A tryptophan in a surface loop was the most distinctive residue of this site on an SSI family serine proteinase inhibitor from Streptosporangium. The binder was an antibody Fv. Every structure and binding outcome described here came from prediction rather than measurement.

Target sequence: MIPPWGPTVGGPYIKRLTLTVSRPGGVRTVWLGCGPTSGTHPRGEEACALLIRAQGDPARVGPLSWAACPQRYDPVAASATGTWNGRPIRYQRTFSNQCELRAETGVIFSF

Starting binder: VH: QVQLQESGPGLVAPSQSLSITCTVSGFSLTDYSVNWVRQPPGKGLEWLGMIADKGLTFYNSALKSRLSISKDNSKSQVFLKMNSLHTDDTARYYCARKRLTQLLYWGQGTTLTVSS VL: DIVLTQSPASLSASVGETVTITCRASGNIDYRLAWYQQKQGKSPQLLVYYAYRLLDGVPSRFSGSGSGTQYSLKINSLQPDDFGSYYCQHGEAFTWTFGGGTKLEIK

Predicted starting complex, target first:
């Protein structure tokens, strides 16, 4: 018997992150569950594919390409908190702009 | 092709001011930041500061009181100014452009000697 | 501010040997570490970015590794062209720092 609110063993809830992007104009937050994909992320399937390869750690994703970003100063902060297969996840970083954020983390923070 | 080239006075007396010019090509200063790095003879690299696309500047805190970085976008030139020079400021001065968080494109550097 | 402590400061080795240079950060930098090579009289050249990734054209005998505060550059089968100085570097959006350097000399 698997209770719907207690997913600590083998359930999809053990891969769950709250993702936040902070800009001068405001803060946007989504949540994302993986295996299976769930939550409010607009590109949740793609974000989960990246996170599964990175074992839930956004710092292990990138950079996905040696991107030639325009280097506009338009700072953005990204954070991820939650649980991945019983491990706590804590990620926080500020980038010079959205292009550099995307180059290092893919679509994980594209919301 | 991205290129950067430094030019400066070569020799300056102590207590005077330094002005070094970085001339860039292959990219626009309205789209990219430029960094300054120096290297004293026989010693390591030291980041001095940067100027962002919109003109905002960031400096090495140890040198901030003596540094000024500015630019002329239309001339594709970035300027490093340093005042109150002393002999410890003798170094090779580089300008460089980043790609992501690394300095990929470097000028050849120009040597400044501060000597009586 | 992050401080990078690089060791050793100098190293003598023969062609064909394998060497390892280390870089310790004063706090967690989450793989945001680069390695540069500088030959005498030349500008620094990027070898490795994001701790592990080789820049295109860099020979595969170079490799970067590490996590958290501890990072290494390994050079297998040293070639004559590999002798020179090596620097680690950490950069954030607004601040940049270099390690003190390692001079690699022919034994």
């Amino acid at each position: 018997m698997i209770p719907p609110w207690g997913p600590t063993v083998g359930g999809p809830y053990i891969k769950r992150l709250t993702l936040t992007v902070s800009r001068p104009g405001g803060v946007r937050t989504v949540w994302l569950g993986c295996g299976p994909t769930s939550g409010t992320h607009p590109r949740g399937e793609e974000a989960c594919a990246l996170l599964i390869r990175a074992q839930g750690d956004p710092a292990r994703v990138g950079p996905l390409s040696w991107a030639a970003c325009p280097q506009r100063y338009d700072p953005v902060a990204a954070s991820a908190t939650g649980t991945w297969n019983g491990r706590p996840i804590r990620y926080q970083r500020t980038f010079s702009n959205q292009c550099e954020l995307r180059a290092e983390t893919g679509v994980i923070f594209s919301f | 092709q991205v290129q950067l080239q430094e030019s400066g006075p070569g020799l300056v007396a102590p207590s005077q001011s330094l002005s070094i010019t970085c001339t860039v090509s292959g990219f626009s200063l309205t789209d990219y930041s430029v960094n300054w790095v120096r290297q004293p003879p026989g010693k390591g690299l030291e980041w001095l500061g940067m100027i962002a696309d919109k003109g905002l500047t960031f400096y090495n805190s140890a040198l901030k009181s003596r540094l000024s970085i500015s630019k002329d976008n239309s001339k594709s030139q970035v300027f490093l100014k340093m005042n109150s020079l002393h002999t410890d400021d003798t170094a090779r001065y580089y300008c460089a452009r980043k790609r992501l968080t690394q300095l990929l494109y470097w000028g050849q550097g120009t040597t400044l000697t501060v000597s009586s | 501010d992050i401080v990078l402590t690089q060791s050793p400061a100098s190293l003598s080795a023969s062609v064909g040997e394998t060497v390892t240079i280390t870089c310790r950060a004063s706090g967690n930098i989450d793989y945001r570490l680069a390695w540069y090579q500088q030959k005498q009289g030349k500008s620094p050249q990027l070898l490795v970015y994001y701790a592990y990734r080789l820049l295109d054209g860099v020979p595969s005998r170079f490799s970067g590794s590490g996590s958290g505060t501890q990072y290494s550059l390994k050079i297998n089968s040293l070639q004559p062209d590999d002798f020179g100085s090596y620097y680690c570097q950490h950069g954030e959006a607004f601040t940049w720092t270099f390690g003190g350097g390692t001079k690699l000399e022919i034994k």

Numbering runs sequentially along each chain. Binder residues are marked heavy or light, and all others belong to the target.

In the starting model, that tryptophan, W66, lay among heavy CDR3, light CDR2 and the light framework. Further along the target loop, Q71 met heavy CDR1 and CDR3, while Y73 met heavy CDR2 and light CDR3. R93, on a strand, faced light R32 and light E92. Each candidate was built on the best design so far, called the reference, and compared with it.

The replacement light R32W was made in CDR1, and the predicted outcome was a steep decline in binding. The arginine had rested against target R93 despite their like charges, an arrangement that flat guanidinium groups can adopt by stacking. With tryptophan, the complex could not be modelled reliably, so the cause remained uncertain. The starting design stayed the reference.

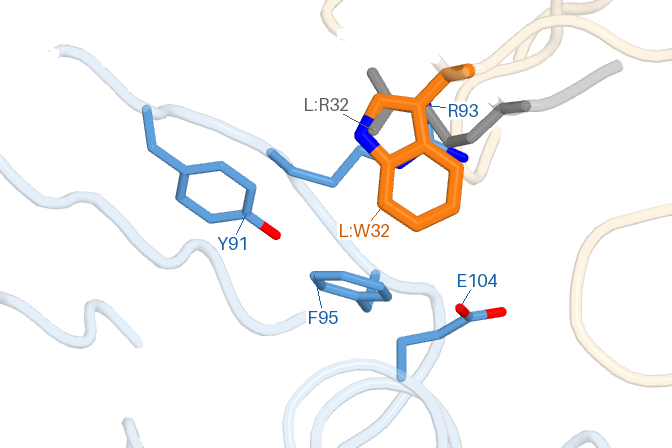
Light R32W is shown near target Y91, R93, F95 and E104, with the old side chain gray, the new one orange and target residues blue. Each close-up shows one of several predicted models, with close polar atoms joined by dashes; the discussion ignores those that don't recur across predictions.

With heavy D53A, the binder was predicted to hold the target less tightly. This CDR2 aspartate had lain against R72 and hydrogen-bonded to the backbone of Y73. Alanine kept the R72 contact but could not form the bond, a likely reason for the decline, although neighboring contacts also shifted. The aspartate was kept.

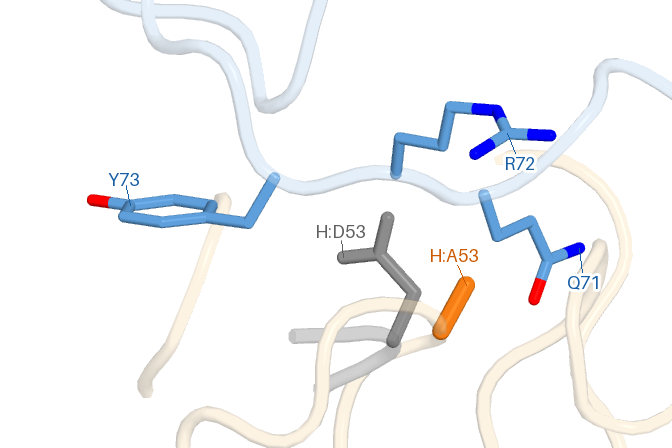
Heavy D53A is shown with target Q71, R72 and Y73.

For the candidate carrying heavy K54I and light Y52R/A93V, predicted affinity rose. In heavy CDR2, isoleucine settled against Y73, which the lysine had only grazed. In light CDR3, valine extended alanine's contact with F95 to Y73, T94 and S96. Light position 52 made no lasting contact in either form, and heavy S33 gained a backbone hydrogen bond with Q71. Fuller nonpolar cover of Y73 was a plausible explanation, though no replacement could be credited alone. All three entered the new reference.

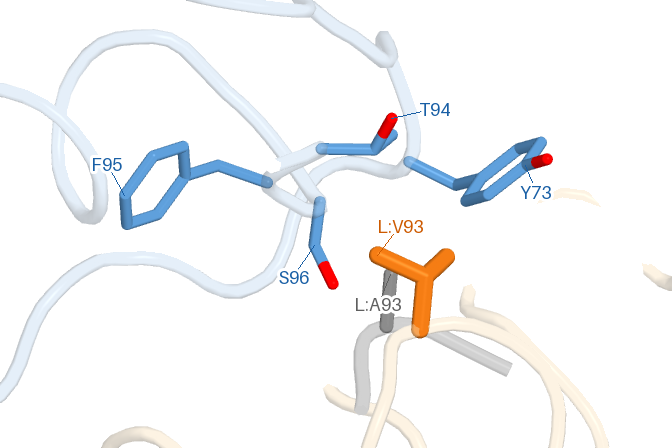
Light A93V is shown with target Y73, T94, F95 and S96.

Heavy D31T, in CDR1, left predicted binding essentially alone. In the reference, this residue held Q71 through a hydrogen bond between the two backbones, and threonine preserved it. A main-chain bond can be fairly indifferent to the side chain, which probably explained the tolerance. The replacement was not adopted.

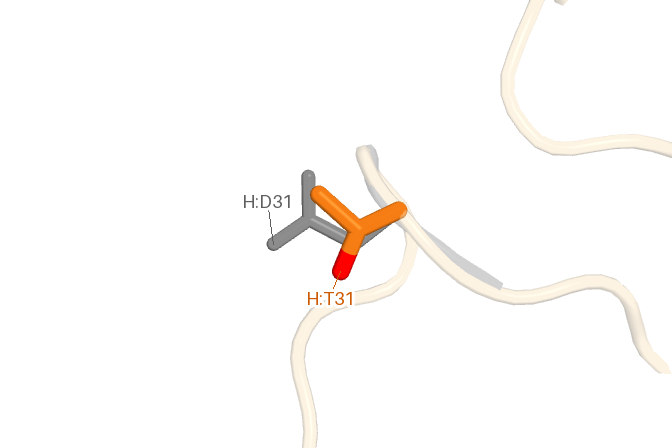
Heavy D31T is shown with no target residue close enough to be drawn.

Heavy F58Y was assessed, and the computed verdict was detrimental. The CDR2 phenylalanine had pressed against Y73, whereas tyrosine scarcely reached it. The added hydroxyl may have been hard to accommodate, displacing the ring. A new salt bridge between light D30 and R93 did not compensate, and phenylalanine stayed.

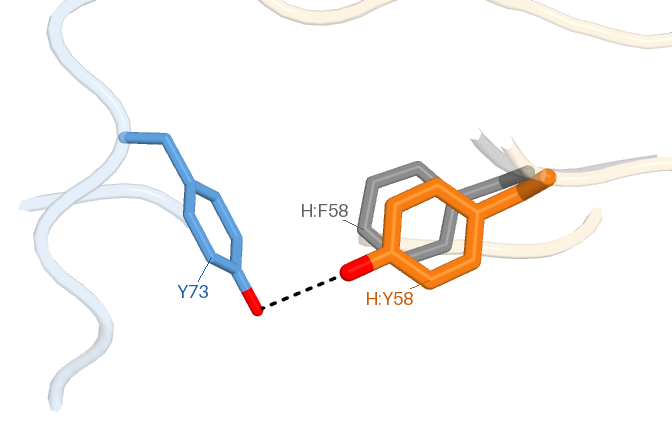
Heavy F58Y is shown with target Y73.

Heavy R99E was combined with light Y49R/Y50G, and the predicted result was a large decline. Glutamate lost the arginine's hydrogen bond to the W66 backbone and its contacts with W66 and A68. At light framework position 49, arginine kept P63 but lost W66. In light CDR2, glycine gave up tyrosine's bond to the A59 backbone and most of its cover over G62, P63 and E104. Much of the surface around P63 and W66 was thus uncovered at once, and the candidate was set aside.

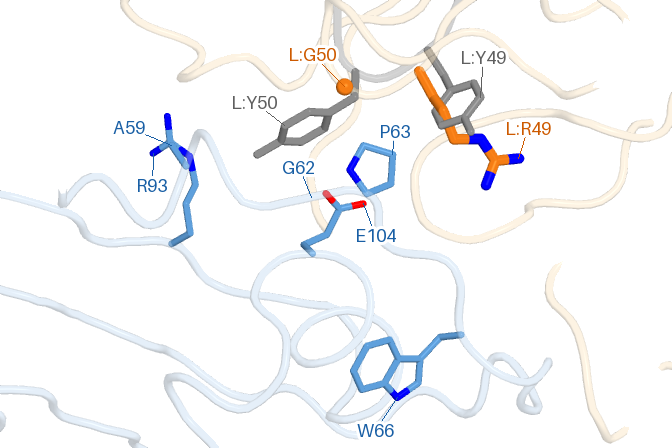
Light Y49R/Y50G is shown with target A59, G62, P63, W66, R93 and E104.

With light R32S, the modelled binder held the target far less tightly. Serine removed the like-charge pairing and hydrogen-bonded to R93, an apparently attractive exchange. However, the arginine's broad contact was gone, and heavy S33 and heavy K98 lost reference bonds to Q71, though the lysine formed another. Since tryptophan had also fared badly, arginine seemed to supply a particular fit that bulk alone could not. It was retained.

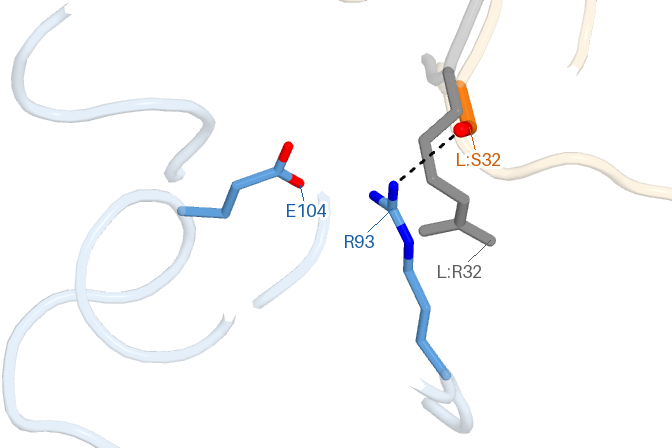
Light R32S is shown with target R93 and E104.

For heavy F58W/K98N/R99W, predicted affinity fell. Tryptophan at heavy 58 still met Y73. In CDR3, asparagine lost the lysine's salt bridge to target E100 and nearly all its hold on Q71, while tryptophan at heavy 99 kept A68 but lost W66. Heavy L100 and light L46 also parted from W66. These losses around CDR3 offered a reasonable explanation, but could not be apportioned. The reference stood.

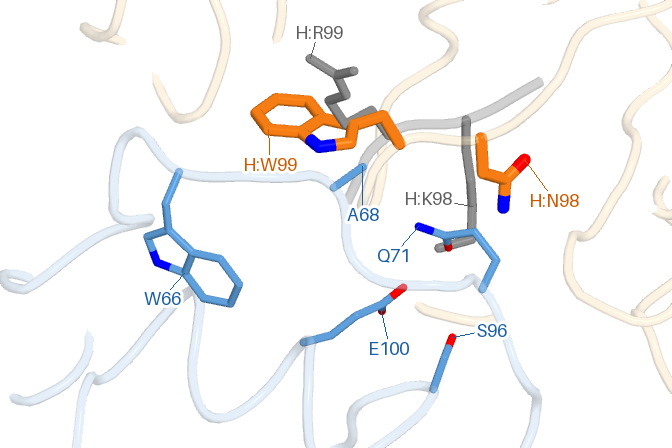
Heavy K98N/R99W is shown with target W66, A68, Q71, S96 and E100.

Light F94E, in CDR3, improved predicted binding. Phenylalanine had leaned on Y73, and glutamate hydrogen-bonded to it instead. A tyrosine offers both a ring and a hydroxyl, and with several nonpolar side chains already around this one, a polar partner was probably worth more than another ring. Although light Y31 lost its hydrogen bond to R60, this candidate became the reference.

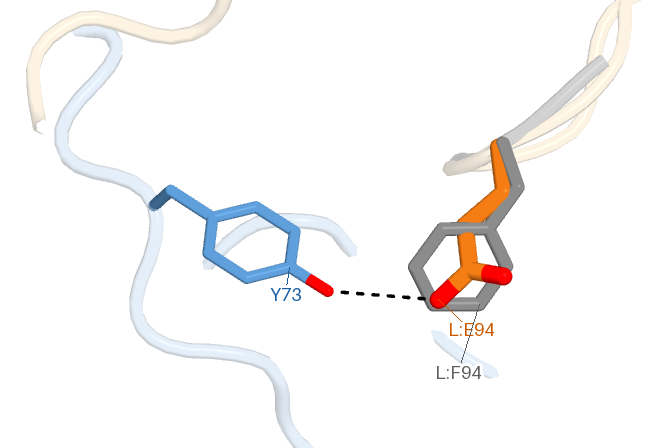
Light F94E is shown with target Y73.

A candidate with heavy R99K and light Y31R/Y50D was evaluated, and the predicted effect was severely detrimental. Lysine touched W66 without bonding to its backbone. The light-chain tyrosines had covered the stretch from A59 to P63. In their place, light R31 formed a salt bridge with D57 but lay near the like-charged R60, and light D50 paired with R93 but approached E104. On this surface of mixed charge, each new attraction apparently brought a repulsion, while aromatic contact was lost. None was kept.

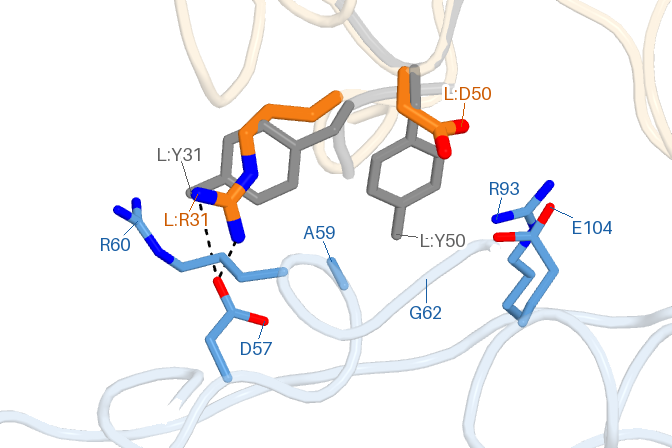
Light Y31R/Y50D is shown with target D57, A59, R60, G62, R93 and E104, the old binder being laid onto the new pose.

Heavy Y32K/R99Q together with light Y49R produced a sharp decline in predicted binding. Lysine in heavy CDR1 traded tyrosine's contact with Q71 for a hydrogen bond to the C69 backbone. Glutamine preserved the arginine's hold on W66, though not on A68, and light R49 kept W66 but lost P63. Suspicion fell on the two lost tyrosines, but this candidate could not separate the effects. The reference was unchanged.

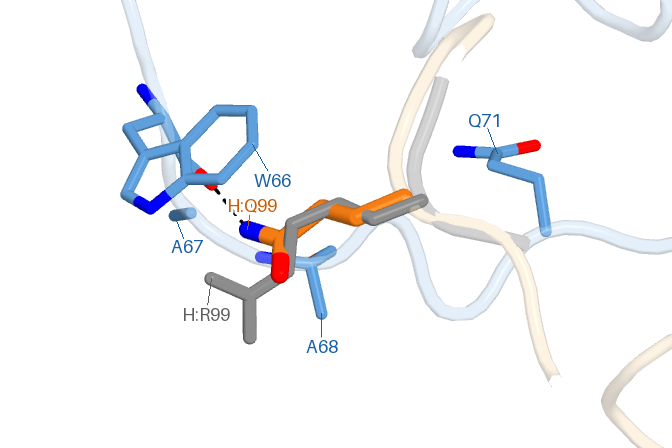
Heavy R99Q is shown with target W66, A67, A68 and Q71.

With heavy K98A and light N28D/R32Y, the binder was expected to bind much more weakly. Alanine removed the salt bridge to target E100 and most of the contact with Q71. Light position 28 made no persistent contact before or after. Tyrosine at light 32 lay against R93 and added a hydrogen bond to Y91, yet the combination still fared poorly. Either the lost lysine or the lost arginine could have been responsible, and both were retained.

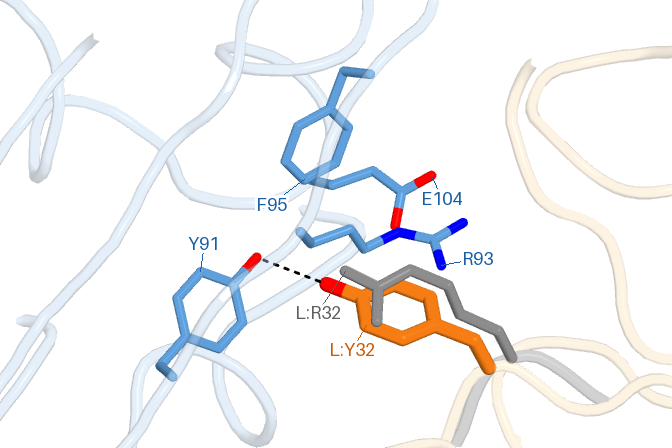
Light R32Y is shown with target Y91, R93, F95 and E104.

For heavy R99Q alone, predicted affinity stayed about level. Glutamine reproduced the arginine's contacts with W66 and A68 and hydrogen-bonded to the backbones of W66 and A67. The position therefore seemed to need a suitably placed hydrogen-bond donor more than a positive charge. This also pointed to heavy Y32K, light Y49R or the combination as the source of the earlier decline. With no clear gain, arginine stayed.

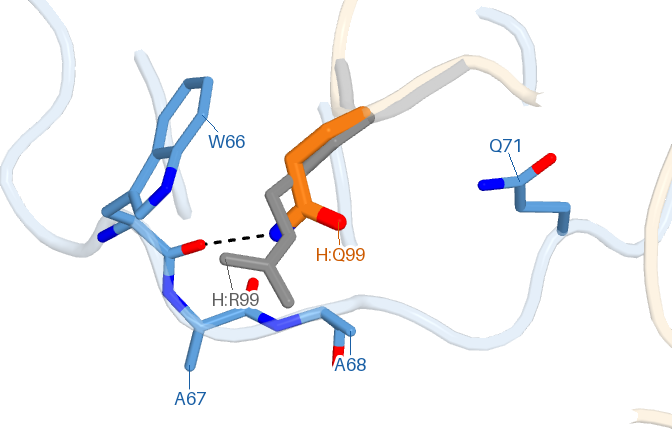
Heavy R99Q is shown with target W66, A67, A68 and Q71.

Heavy L100Y/L104M with light E92A worsened predicted binding. In heavy CDR3, tyrosine kept the leucine's contacts with target P63, W66 and E100, reached A103, and added hydrogen bonds with Q71 and E104. However, methionine lost the other leucine's contact with W66, alanine in light CDR3 lost the salt bridge to R93, and heavy S33 and heavy K98 lost bonds to Q71. Any benefit from the tyrosine was apparently outweighed, and the candidate was dropped.

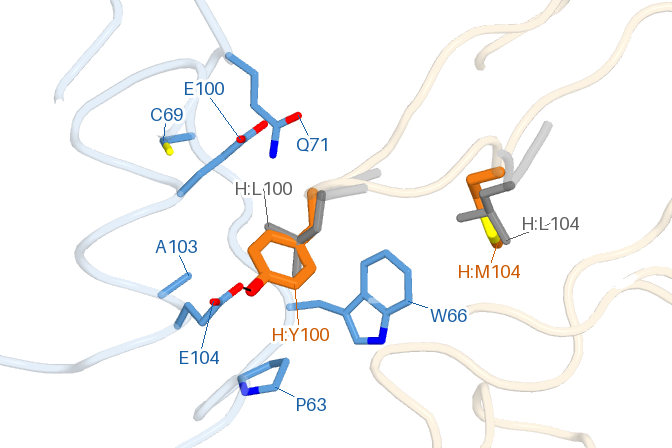
Heavy L100Y/L104M is shown with target P63, W66, C69, Q71, E100, A103 and E104.

Heavy Y32H/L100P with light Y49F was assessed, and the computed verdict was strongly detrimental. Histidine still met Q71, but proline and phenylalanine both lost P63 while keeping W66. Heavy S33 and heavy K98 again lost bonds to Q71. Proline may have distorted CDR3, although the contacts did not establish why the decline was so large. The reference remained.

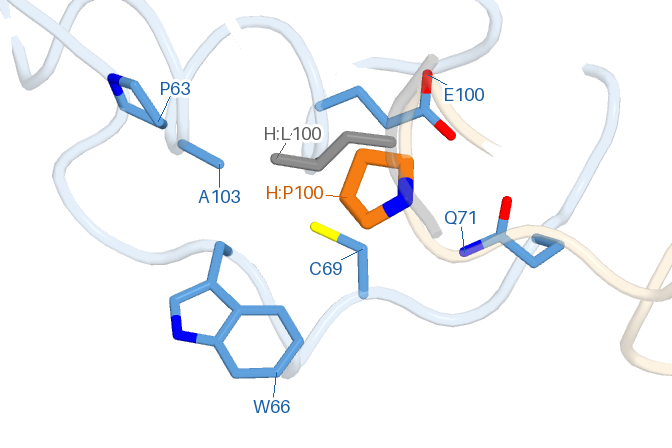
Heavy L100P is shown with target P63, W66, C69, Q71, E100 and A103.

Heavy D31N/S33N was combined with light R32N, and predicted binding declined steeply. Heavy N31 preserved the backbone bond to Q71, as threonine had. Heavy N33 lost the serine's hydrogen bonds to Q71, perhaps for lack of room, and light N32 made only glancing contact with R93. Either loss might have mattered, and none of these replacements was carried forward.

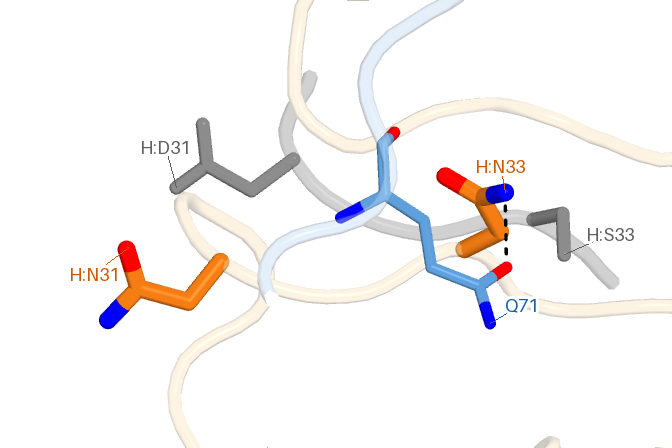
Heavy D31N/S33N is shown with target Q71.

The best design overall carried heavy K54I and light Y52R/A93V/F94E. It was predicted to bind far better than the starting design, and its interface was modelled with confidence.

Final binder: VH: QVQLQESGPGLVAPSQSLSITCTVSGFSLTDYSVNWVRQPPGKGLEWLGMIADIGLTFYNSALKSRLSISKDNSKSQVFLKMNSLHTDDTARYYCARKRLTQLLYWGQGTTLTVSS VL: DIVLTQSPASLSASVGETVTITCRASGNIDYRLAWYQQKQGKSPQLLVYYARRLLDGVPSRFSGSGSGTQYSLKINSLQPDDFGSYYCQHGEVETWTFGGGTKLEIK

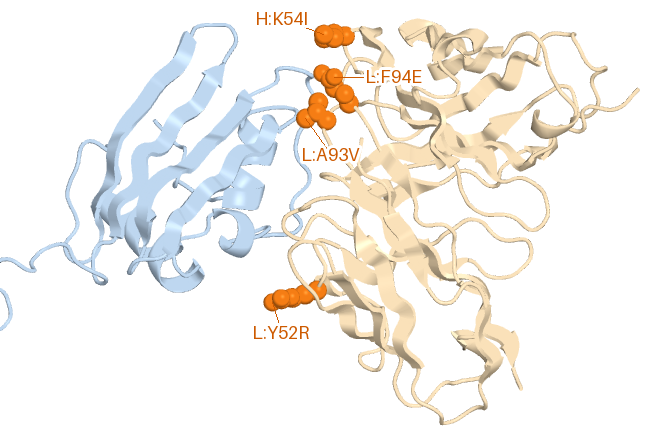
The whole final complex is shown with the target pale blue, the binder pale orange and the side chains that differ from the start as orange spheres.

Taken together, the predictions favored a mostly nonpolar setting for target Y73, formed by heavy I54, L56 and F58 and light V93, with hydrogen bonds from heavy D53 and light E94. Around P63 and W66, they favored leucines at heavy 100 and 104, tyrosines at light 49 and 50, and arginine or glutamine at heavy 99 to reach the target backbone. Q71 appeared best served by heavy Y32, a small polar heavy S33, and heavy K98, which also paired with target E100. At R93, the models preferred light R32, despite its charge, alongside light E92.

The predictions argued against replacing light R32, removing the carboxylate of heavy D53 or adding a hydroxyl to heavy F58. Less directly, because the replacements came in groups, they disfavored shortening heavy K98 and exchanging the interface tyrosines for charged residues. New hydrogen bonds and salt bridges seldom improved predicted binding when they came with a weaker hold on W66 or Q71.